# An antibody against the strands of a Lar-family protein

A histidine on one strand of the target lay where the antibody's chains met, with rings from both VH and VL gathered around it. The target was a Lar-family restriction alleviation protein from Enterobacteriaceae, and the binder was an antibody Fv. All structures here were predicted by computer, and all outcomes were calculated from their interfaces rather than measured.

Target sequence: MKQSELPKCPTCGQTVEYFAKEGRWSGVAEIRCFGHHRIGSHFAAGDKHGVRERLIREWHEMTENVNREKNS

Starting design: VH: EVQLVESGGGLMRPGGSLKLSCAASGFTFSKFDMSWVRQTPEKRLEWVAYISRRGTDTYYADTEKGRFTISRDNAKNTLYLQLSSLKIEDTAMYYCVRNGLQPGKPLYWGQGTSVTVSS VL: DIKMTQSPSSMYASLGERVTFTCKASQDIYDYLSWFQQRPGKSPKTLIYRANELADGVPSRFSGSGSGQDYSLTISSLEYEDMGVYFCLQDIFFPWTFGGGTKLELK

This is the structural model for those sequences.
Amino acid sequence: MKQSELPKCPTCGQTVEYFAKEGRWSGVAEIRCFGHHRIGSHFAAGDKHGVRERLIREWHEMTENVNREKNS
Amino acid sequence: EVQLVESGGGLMRPGGSLKLSCAASGFTFSKFDMSWVRQTPEKRLEWVAYISRRGTDTYYADTEKGRFTISRDNAKNTLYLQLSSLKIEDTAMYYCVRNGLQPGKPLYWGQGTSVTVSS
Amino acid sequence: DIKMTQSPSSMYASLGERVTFTCKASQDIYDYLSWFQQRPGKSPKTLIYRANELADGVPSRFSGSGSGQDYSLTISSLEYEDMGVYFCLQDIFFPWTFGGGTKLELK
Repeated sequence: MKQSELPKCPTCGQTVEYFAKEGRWSGVAEIRCFGHHRIGSHFAAGDKHGVRERLIREWHEMTENVNREKNS
Repeated sequence: EVQLVESGGGLMRPGGSLKLSCAASGFTFSKFDMSWVRQTPEKRLEWVAYISRRGTDTYYADTEKGRFTISRDNAKNTLYLQLSSLKIEDTAMYYCVRNGLQPGKPLYWGQGTSVTVSS
Repeated sequence: DIKMTQSPSSMYASLGERVTFTCKASQDIYDYLSWFQQRPGKSPKTLIYRANELADGVPSRFSGSGSGQDYSLTISSLEYEDMGVYFCLQDIFFPWTFGGGTKLELK
């Protein structure tokens, strides 16, 4: 939920940033590392918390896949 | 080699209906948000519709308010656009567009399928 | 809705020239700005995303700059294959909106 609870970037080990900007009808949100890994989504105005939860889940899945590929 | 191949376009009369398809290959289709964008005879580009990678969120341009439906079948790697209540103003080349894994990531454009609405 | 205004609408340029196109948004779009090239009879091709990031396979003579409401695309040394129409797009908020395009022709 909080930024500090996200897995670090699997490439550089740094903490990641959560960015969101909400306009009148829609917004954008992303989880990103400086230049390595980014995931994001558009969302309907009012769904800011829902999109955050979805992106956190996808970030965990991505991190697990990257670590699995490194060990192969 | 990412490929997006649209089909289903044609010549229609006002009030008609048409279903466009976009066959995707060369990438994991279910990981990407998708859009339809059209180019008018005057060469203007207009965003039409957007669907999230899981198919749970859709957005539409006001100009087609309630007349078009975007959908996807991730098992078949196919994006759809159902056009209904067609108007002459809907005449355009319709492009299937793959969005990036995040907003503002580069768009990959399909080949286009032509829709002409005339009386 | 965010209006995207491109200028100029058309230009002629010679091989080897430096050319610059501009795109102005009616409000801040936070660098959610892409540039596309379209050759006659072809689909658009993405050149630049996020204002200044070069898409895969795009020559380094293309560069993007700007922020806020004002953005530019530059070709450092024009080549024959660069002829076509160039469009900008904002995709921070729906509805996504495109600029009207800039047509580039060889002098």

Numbering runs sequentially along each chain, without an antibody scheme. Binder residues carry VH or VL, and all others belong to the target. That histidine, His42, lay near a hydrophobic patch at Phe19 and Val28 and a charged cluster of Glu30, Arg32 and Arg38. Each trial made swaps in the parent sequence, the best design up to that point, and was compared with it.

## The strands and the turn

Trial 1 combined VH p.Tyr59Lys, VH p.Gln102Ser and VL p.Asp91Asn, and predicted affinity held about level. VH Lys59 gave up the tyrosine's packing on Phe43 and Ala44 and its hydrogen bond to the Ala44 backbone. VH Ser102 hydrogen-bonded to Glu30 and VL Asn91 made a backbone bond to His42, while VL Arg50 lost its salt bridge to Glu30. Gains and losses may have cancelled, and the parent sequence stayed.

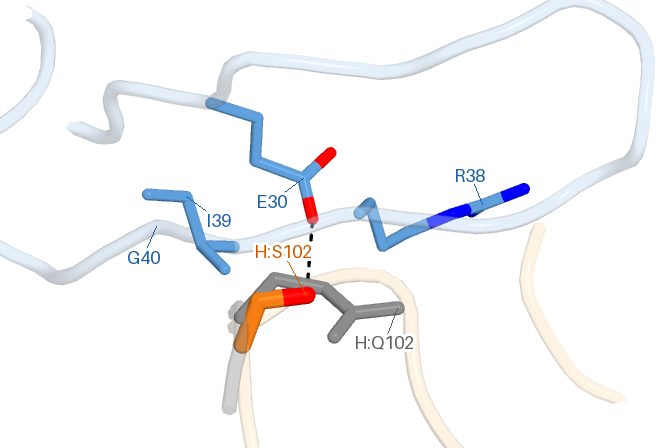
VH p.Gln102Ser beside Glu30, Arg38, Ile39 and Gly40, with the old side chain gray, the new one orange and target residues blue. Dashes in these pictures mark polar contacts in a single prediction; the text goes by what most predictions agree on, which may be fewer bonds.

Trial 2, VL p.Phe93Leu with VL p.Phe94Ile, ranked far worse. VL Phe93 had lain along the turn from Lys21 to Gly27, and VL Phe94 had packed on Ser26 and His42. Glycines leave backbone exposed, a surface that flat rings cover well. The variant could not be placed reliably on the target, so the cost could not be traced to either swap.

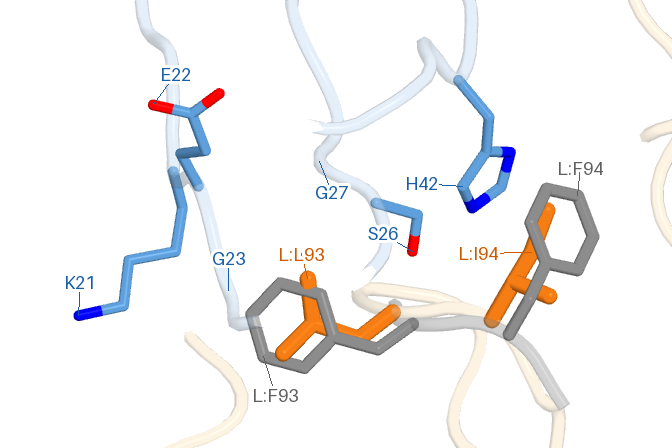
VL p.Phe93Leu and VL p.Phe94Ile beside Lys21, Gly23, Ser26, Gly27 and His42.

With VH p.Asp33Trp and VL p.Tyr30Glu in trial 3, predicted affinity fell. VL Glu30 still packed on Lys21 and added a salt bridge to it, but exposed ion pairs often gain little over being in water. VH Trp33 only grazed His42, and VH Arg53 and VH Tyr59 lost their bonds to target backbone, perhaps because the large ring disturbed its neighbours.

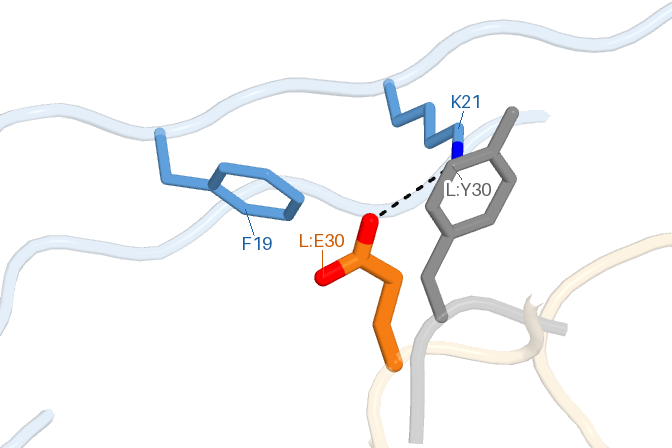
VL p.Tyr30Glu beside Phe19 and Lys21.

Trial 4 paired VH p.Asp33Trp with VL p.Ile92Gln and scored far below the parent sequence. No dependable pose emerged. VL Ile92 had rested on Val28 and Lys21, where a polar amide would plausibly fit less well, though the tryptophan could also have contributed.

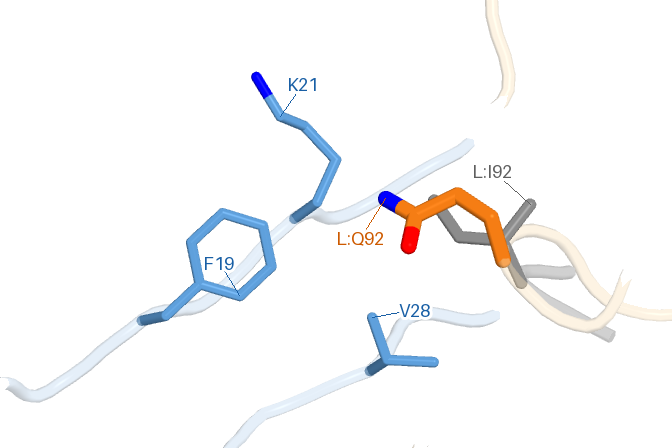
VL p.Ile92Gln, laid onto the earlier design's pose, beside Phe19, Lys21 and Val28.

VL p.Tyr30Arg and VL p.Phe93Leu, in trial 5, were predicted to make the antibody bind more weakly. VL Leu93 kept Lys21 through Gly23 but no longer reached Ser26 or Gly27. VL Arg30 paired with Glu17 and packed on Phe19, yet came close to the like charge of Arg32. The whole pose shifted, and VH Arg53 lost its salt bridge to the helix residue Glu58.

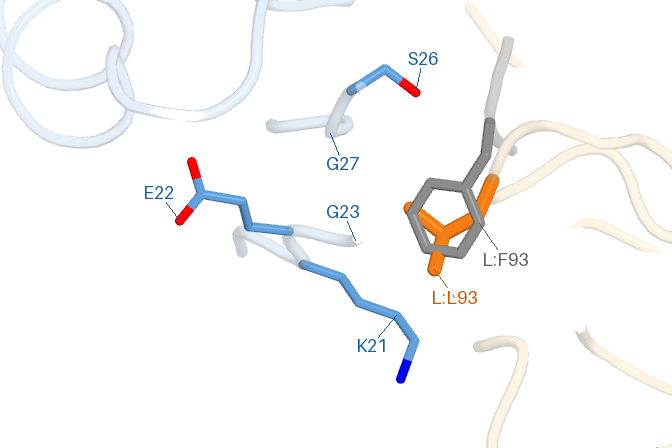
VL p.Phe93Leu beside Lys21, Glu22, Gly23, Ser26 and Gly27.

## Around His42

Trial 6 made a single swap, VL p.Trp96Phe, and predicted affinity rose. Both rings packed on His42, but now VH Leu101 did too, and VL Arg50 packed on Arg38. The smaller side chain may have let the surrounding loops settle closer. This variant became the parent sequence.

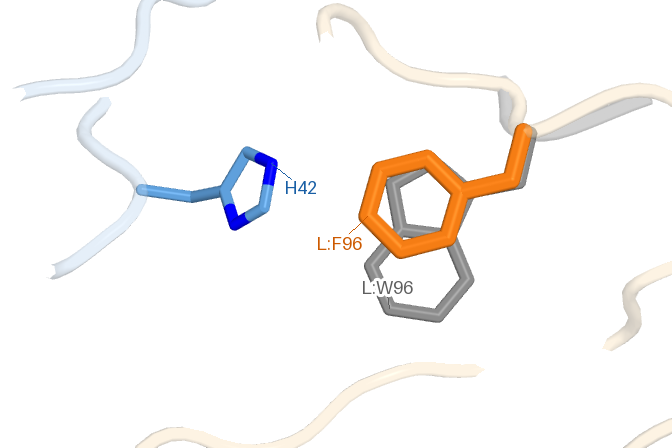
VL p.Trp96Phe beside His42.

Predicted affinity decreased in trial 7, which introduced VL p.Tyr30Lys, VL p.Ile92Leu and VL p.Phe96Lys. VL Leu92 preserved the contact with Val28. VL Lys30, however, lost the tyrosine's packing on Phe19 and put positive charge beside Lys21. VL Lys96 hardly reached His42, and VH Leu101 came away from Gly40, Ser41 and His42. The lysines seemed the likelier culprits, although neither was tested alone.

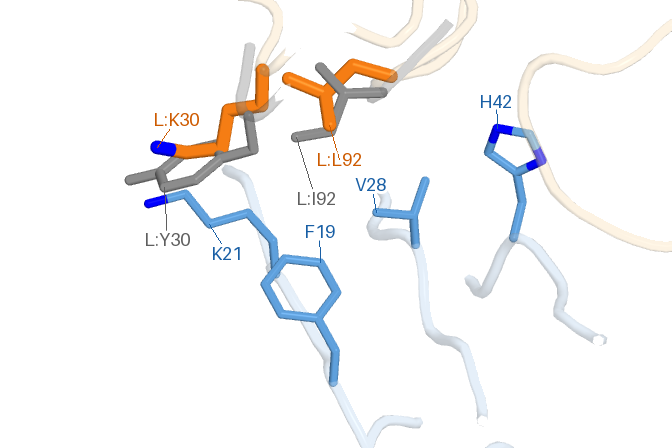
VL p.Ile92Leu and VL p.Tyr30Lys with Phe19, Lys21, Val28 and His42.

Trial 8 brought together VH p.Asp33Glu, VH p.Tyr59Phe and VL p.Tyr49Leu, and it scored above the parent sequence. VH Asp33 had only brushed Ser41 and His42, whereas glutamate, longer by a methylene, hydrogen-bonded to both and to the His42 backbone. VH Phe59 lacked the hydroxyl that had bonded to Ala44 but packed on Ser26 and Ala44. The framework residue VL Leu49 remained at the fringe of Arg38. The glutamate's reach was an attractive explanation, though unproven, and all three swaps were carried forward.

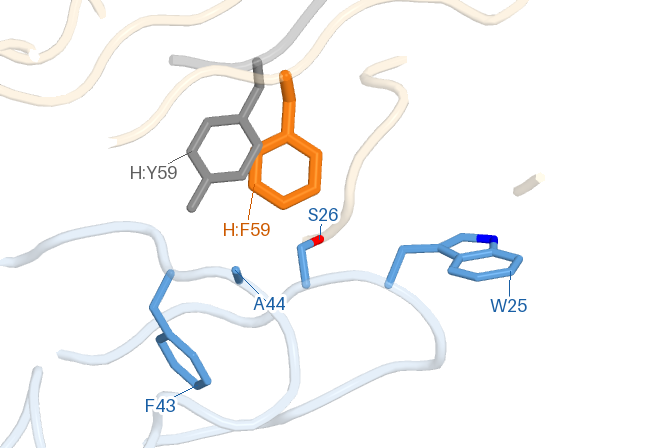
VH p.Tyr59Phe beside Trp25, Ser26, Phe43 and Ala44.

After VL p.Phe96Asn in trial 9, predicted affinity was essentially unchanged. The asparagine made no lasting contact and VH Glu33 lost its bond to Ser41, but VH Leu101 and VH Gln102 found bonds to the Arg38 backbone. A ring at VL 96 thus appeared dispensable, consistent with the earlier gain coming from reduced bulk. The parent sequence kept phenylalanine.

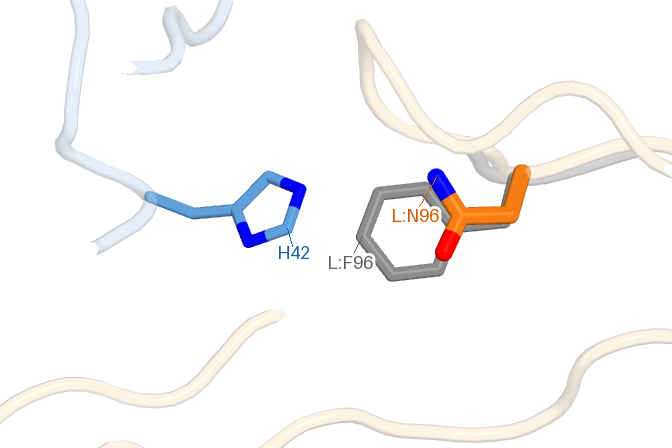
VL p.Phe96Asn beside His42.

## The hydrophobic patch and the third loops

Trial 10, VL p.Tyr32Glu plus VL p.Asp91Phe, ranked far worse. VL Tyr32 had packed on Phe19 and Val28 while hydrogen-bonding to Glu30, and VL Asp91 had made a backbone bond to His42. The prediction settled on no trustworthy pose. A carboxylate facing Glu30 or a bulky ring near His42 could each have been responsible.

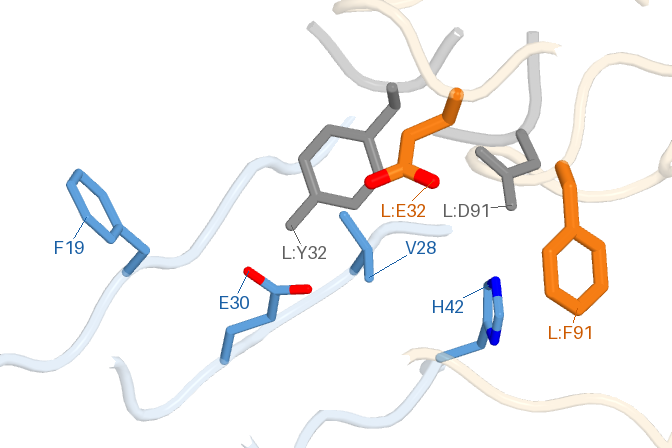
VL p.Tyr32Glu and VL p.Asp91Phe beside Phe19, Val28, Glu30 and His42.

VL p.Leu49Ile and VL p.Phe94Tyr left trial 11 ranking about even with the parent sequence, and neither was kept. VL Ile49 was as peripheral as the leucine. VL Tyr94 lost the packing on Ser26 and His42 but retained the backbone bond to Ser26, which needs no particular side chain.

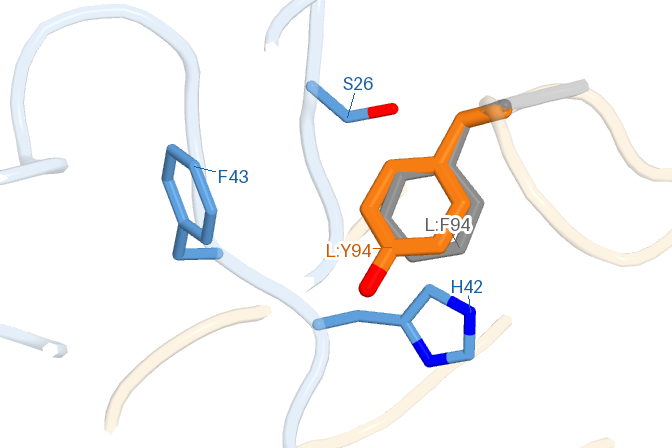
VL p.Phe94Tyr beside Ser26, His42 and Phe43.

Trial 12 carried VH p.Pro103Tyr and VL p.Phe94Leu, and the design was predicted to bind more tightly. In the parent sequence, VH Pro103 had rested on His37 and Arg38; the tyrosine packed on Ile39 and hydrogen-bonded to Glu58. VH Gln102 gained a backbone-to-backbone bond with Gly40, perhaps because the loop was freed of proline's constraint. VL Leu94 kept Ser26 while releasing His42, and VH Phe59 now packed on Trp25. Both swaps entered the parent sequence, with their shares of the gain unresolved.

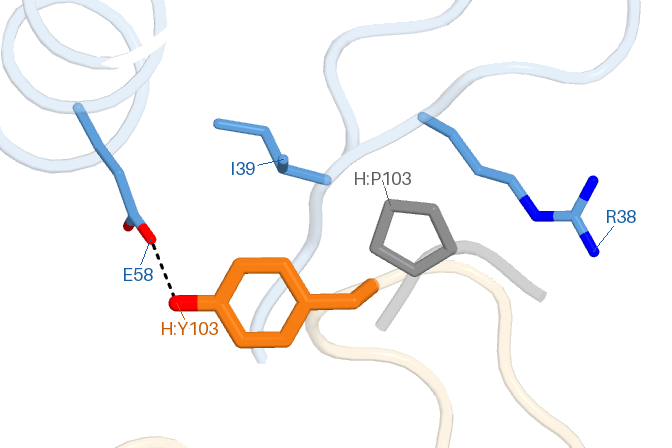
VH p.Pro103Tyr, with the old binder laid onto the new pose, beside Arg38, Ile39 and Glu58.

In trial 13, VH p.Tyr103Gln made little difference to predicted affinity. Glutamine lost both Ile39 and Glu58 and merely skimmed Arg38. The tyrosine's contacts therefore seemed to matter little, and the preceding gain may have come from removing proline or from VL Leu94. The tyrosine stayed.

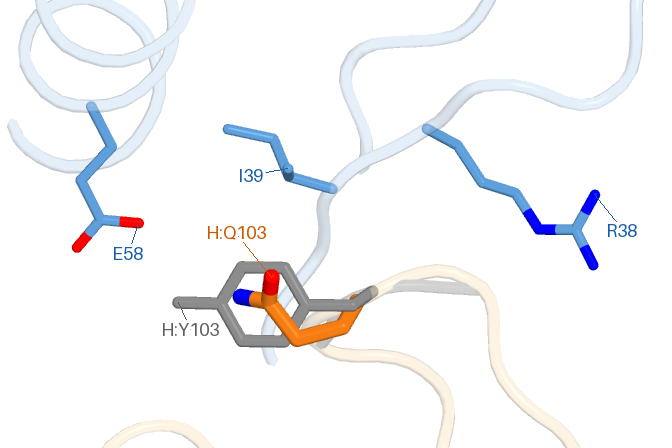
VH p.Tyr103Gln beside Arg38, Ile39 and Glu58.

Trial 14 tested VH p.Gln102Tyr, VH p.Lys105Glu and VL p.Ile92Phe, and it scored about the same as the parent sequence. VL Phe92 extended the packing from Val28 to Phe19 and Lys21. VH Tyr102 packed on Ile39, while the backbone bond with Gly40 passed to VH Leu101, which lost Val28. VH 105 had no stable contact with either charge. The contacts seemed mostly redistributed, and nothing was carried forward.

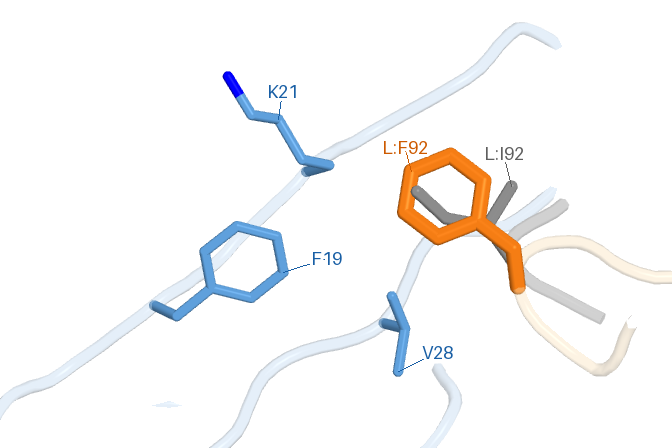
VL p.Ile92Phe beside Phe19, Lys21 and Val28.

With VL p.Tyr32Ser alone in trial 15, predicted affinity fell sharply. Serine kept a hydroxyl but was evidently too short to use it, and the packing on Phe19, Val28 and Glu30 vanished along with the hydrogen bond to Glu30. VH Gln102 also lost its bond with Gly40. This swap isolated the tyrosine's importance, which probably lay in covering a hydrophobic patch while serving the acid beside it.

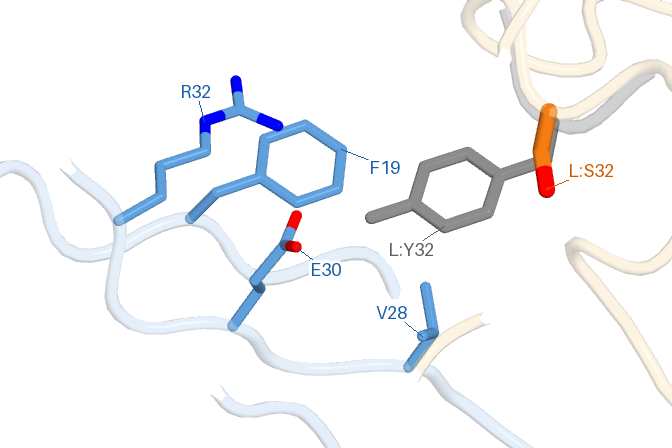
VL p.Tyr32Ser beside Phe19, Val28, Glu30 and Arg32.

Trial 16 combined VH p.Tyr103Gln with VL p.Ile92Phe, and predicted affinity barely moved. VH Gln103 again gave up Ile39 and Glu58, and VL Phe92 again spread across Phe19, Lys21 and Val28, while VL Tyr32 stopped packing on Glu30. Since the glutamine alone had been neutral, the larger ring apparently added nothing overall. The parent sequence stood.

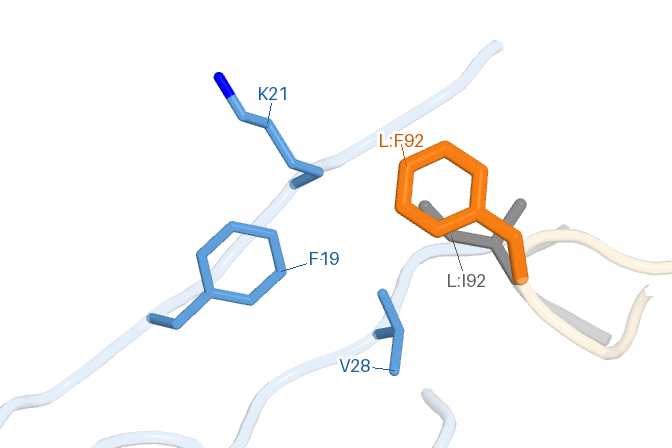
VL p.Ile92Phe with Phe19, Lys21 and Val28.

## What the site asked of a binder

The best design came from trial 12 and ranked far better than the start, with a confidently predicted interface. It carried VH p.Asp33Glu, p.Tyr59Phe and p.Pro103Tyr, together with VL p.Tyr49Leu, p.Phe94Leu and p.Trp96Phe.

Final design: VH: EVQLVESGGGLMRPGGSLKLSCAASGFTFSKFEMSWVRQTPEKRLEWVAYISRRGTDTFYADTEKGRFTISRDNAKNTLYLQLSSLKIEDTAMYYCVRNGLQYGKPLYWGQGTSVTVSS VL: DIKMTQSPSSMYASLGERVTFTCKASQDIYDYLSWFQQRPGKSPKTLILRANELADGVPSRFSGSGSGQDYSLTISSLEYEDMGVYFCLQDIFLPFTFGGGTKLELK

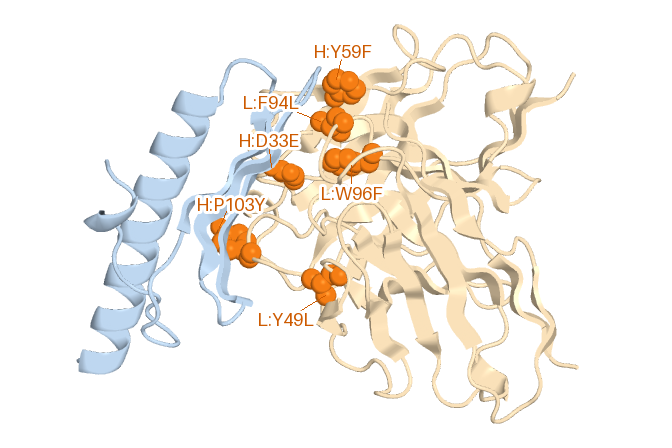
The whole final complex, with the target pale blue, the binder pale orange and side chains that differ from the start as orange spheres.

The predictions most clearly favored tyrosine at VL 32, with its ring on Phe19 and Val28 and its hydroxyl at Glu30. With less certainty, since these swaps came in groups, they favored aromatic rings at VL 30 and VL 93 and a hydrophobic residue at VL 92. Around His42, they favored glutamate's reach at VH 33 and phenylalanine over tryptophan at VL 96, where asparagine also served.

The best model also had VH Tyr50 and VH Leu101 on His42, and backbone bonds from CDR-H3 to Gly40 and from VL 94 to Ser26. Salt bridges joined VH Arg53 to Glu58, VL Arg50 to Glu30 and VL Glu53 to Arg38, though those binder residues were never swapped. VH 103 accepted tyrosine or glutamine about equally.

Above all, the predictions argued against removing the ring at VL 32. Tryptophan at VH 33, a charge at VL 30, leucine at VL 93, lysine at VL 96, glutamine at VL 92, phenylalanine at VL 91 and isoleucine at VL 94 appeared only in lower-ranked combinations, and were best avoided until tested alone.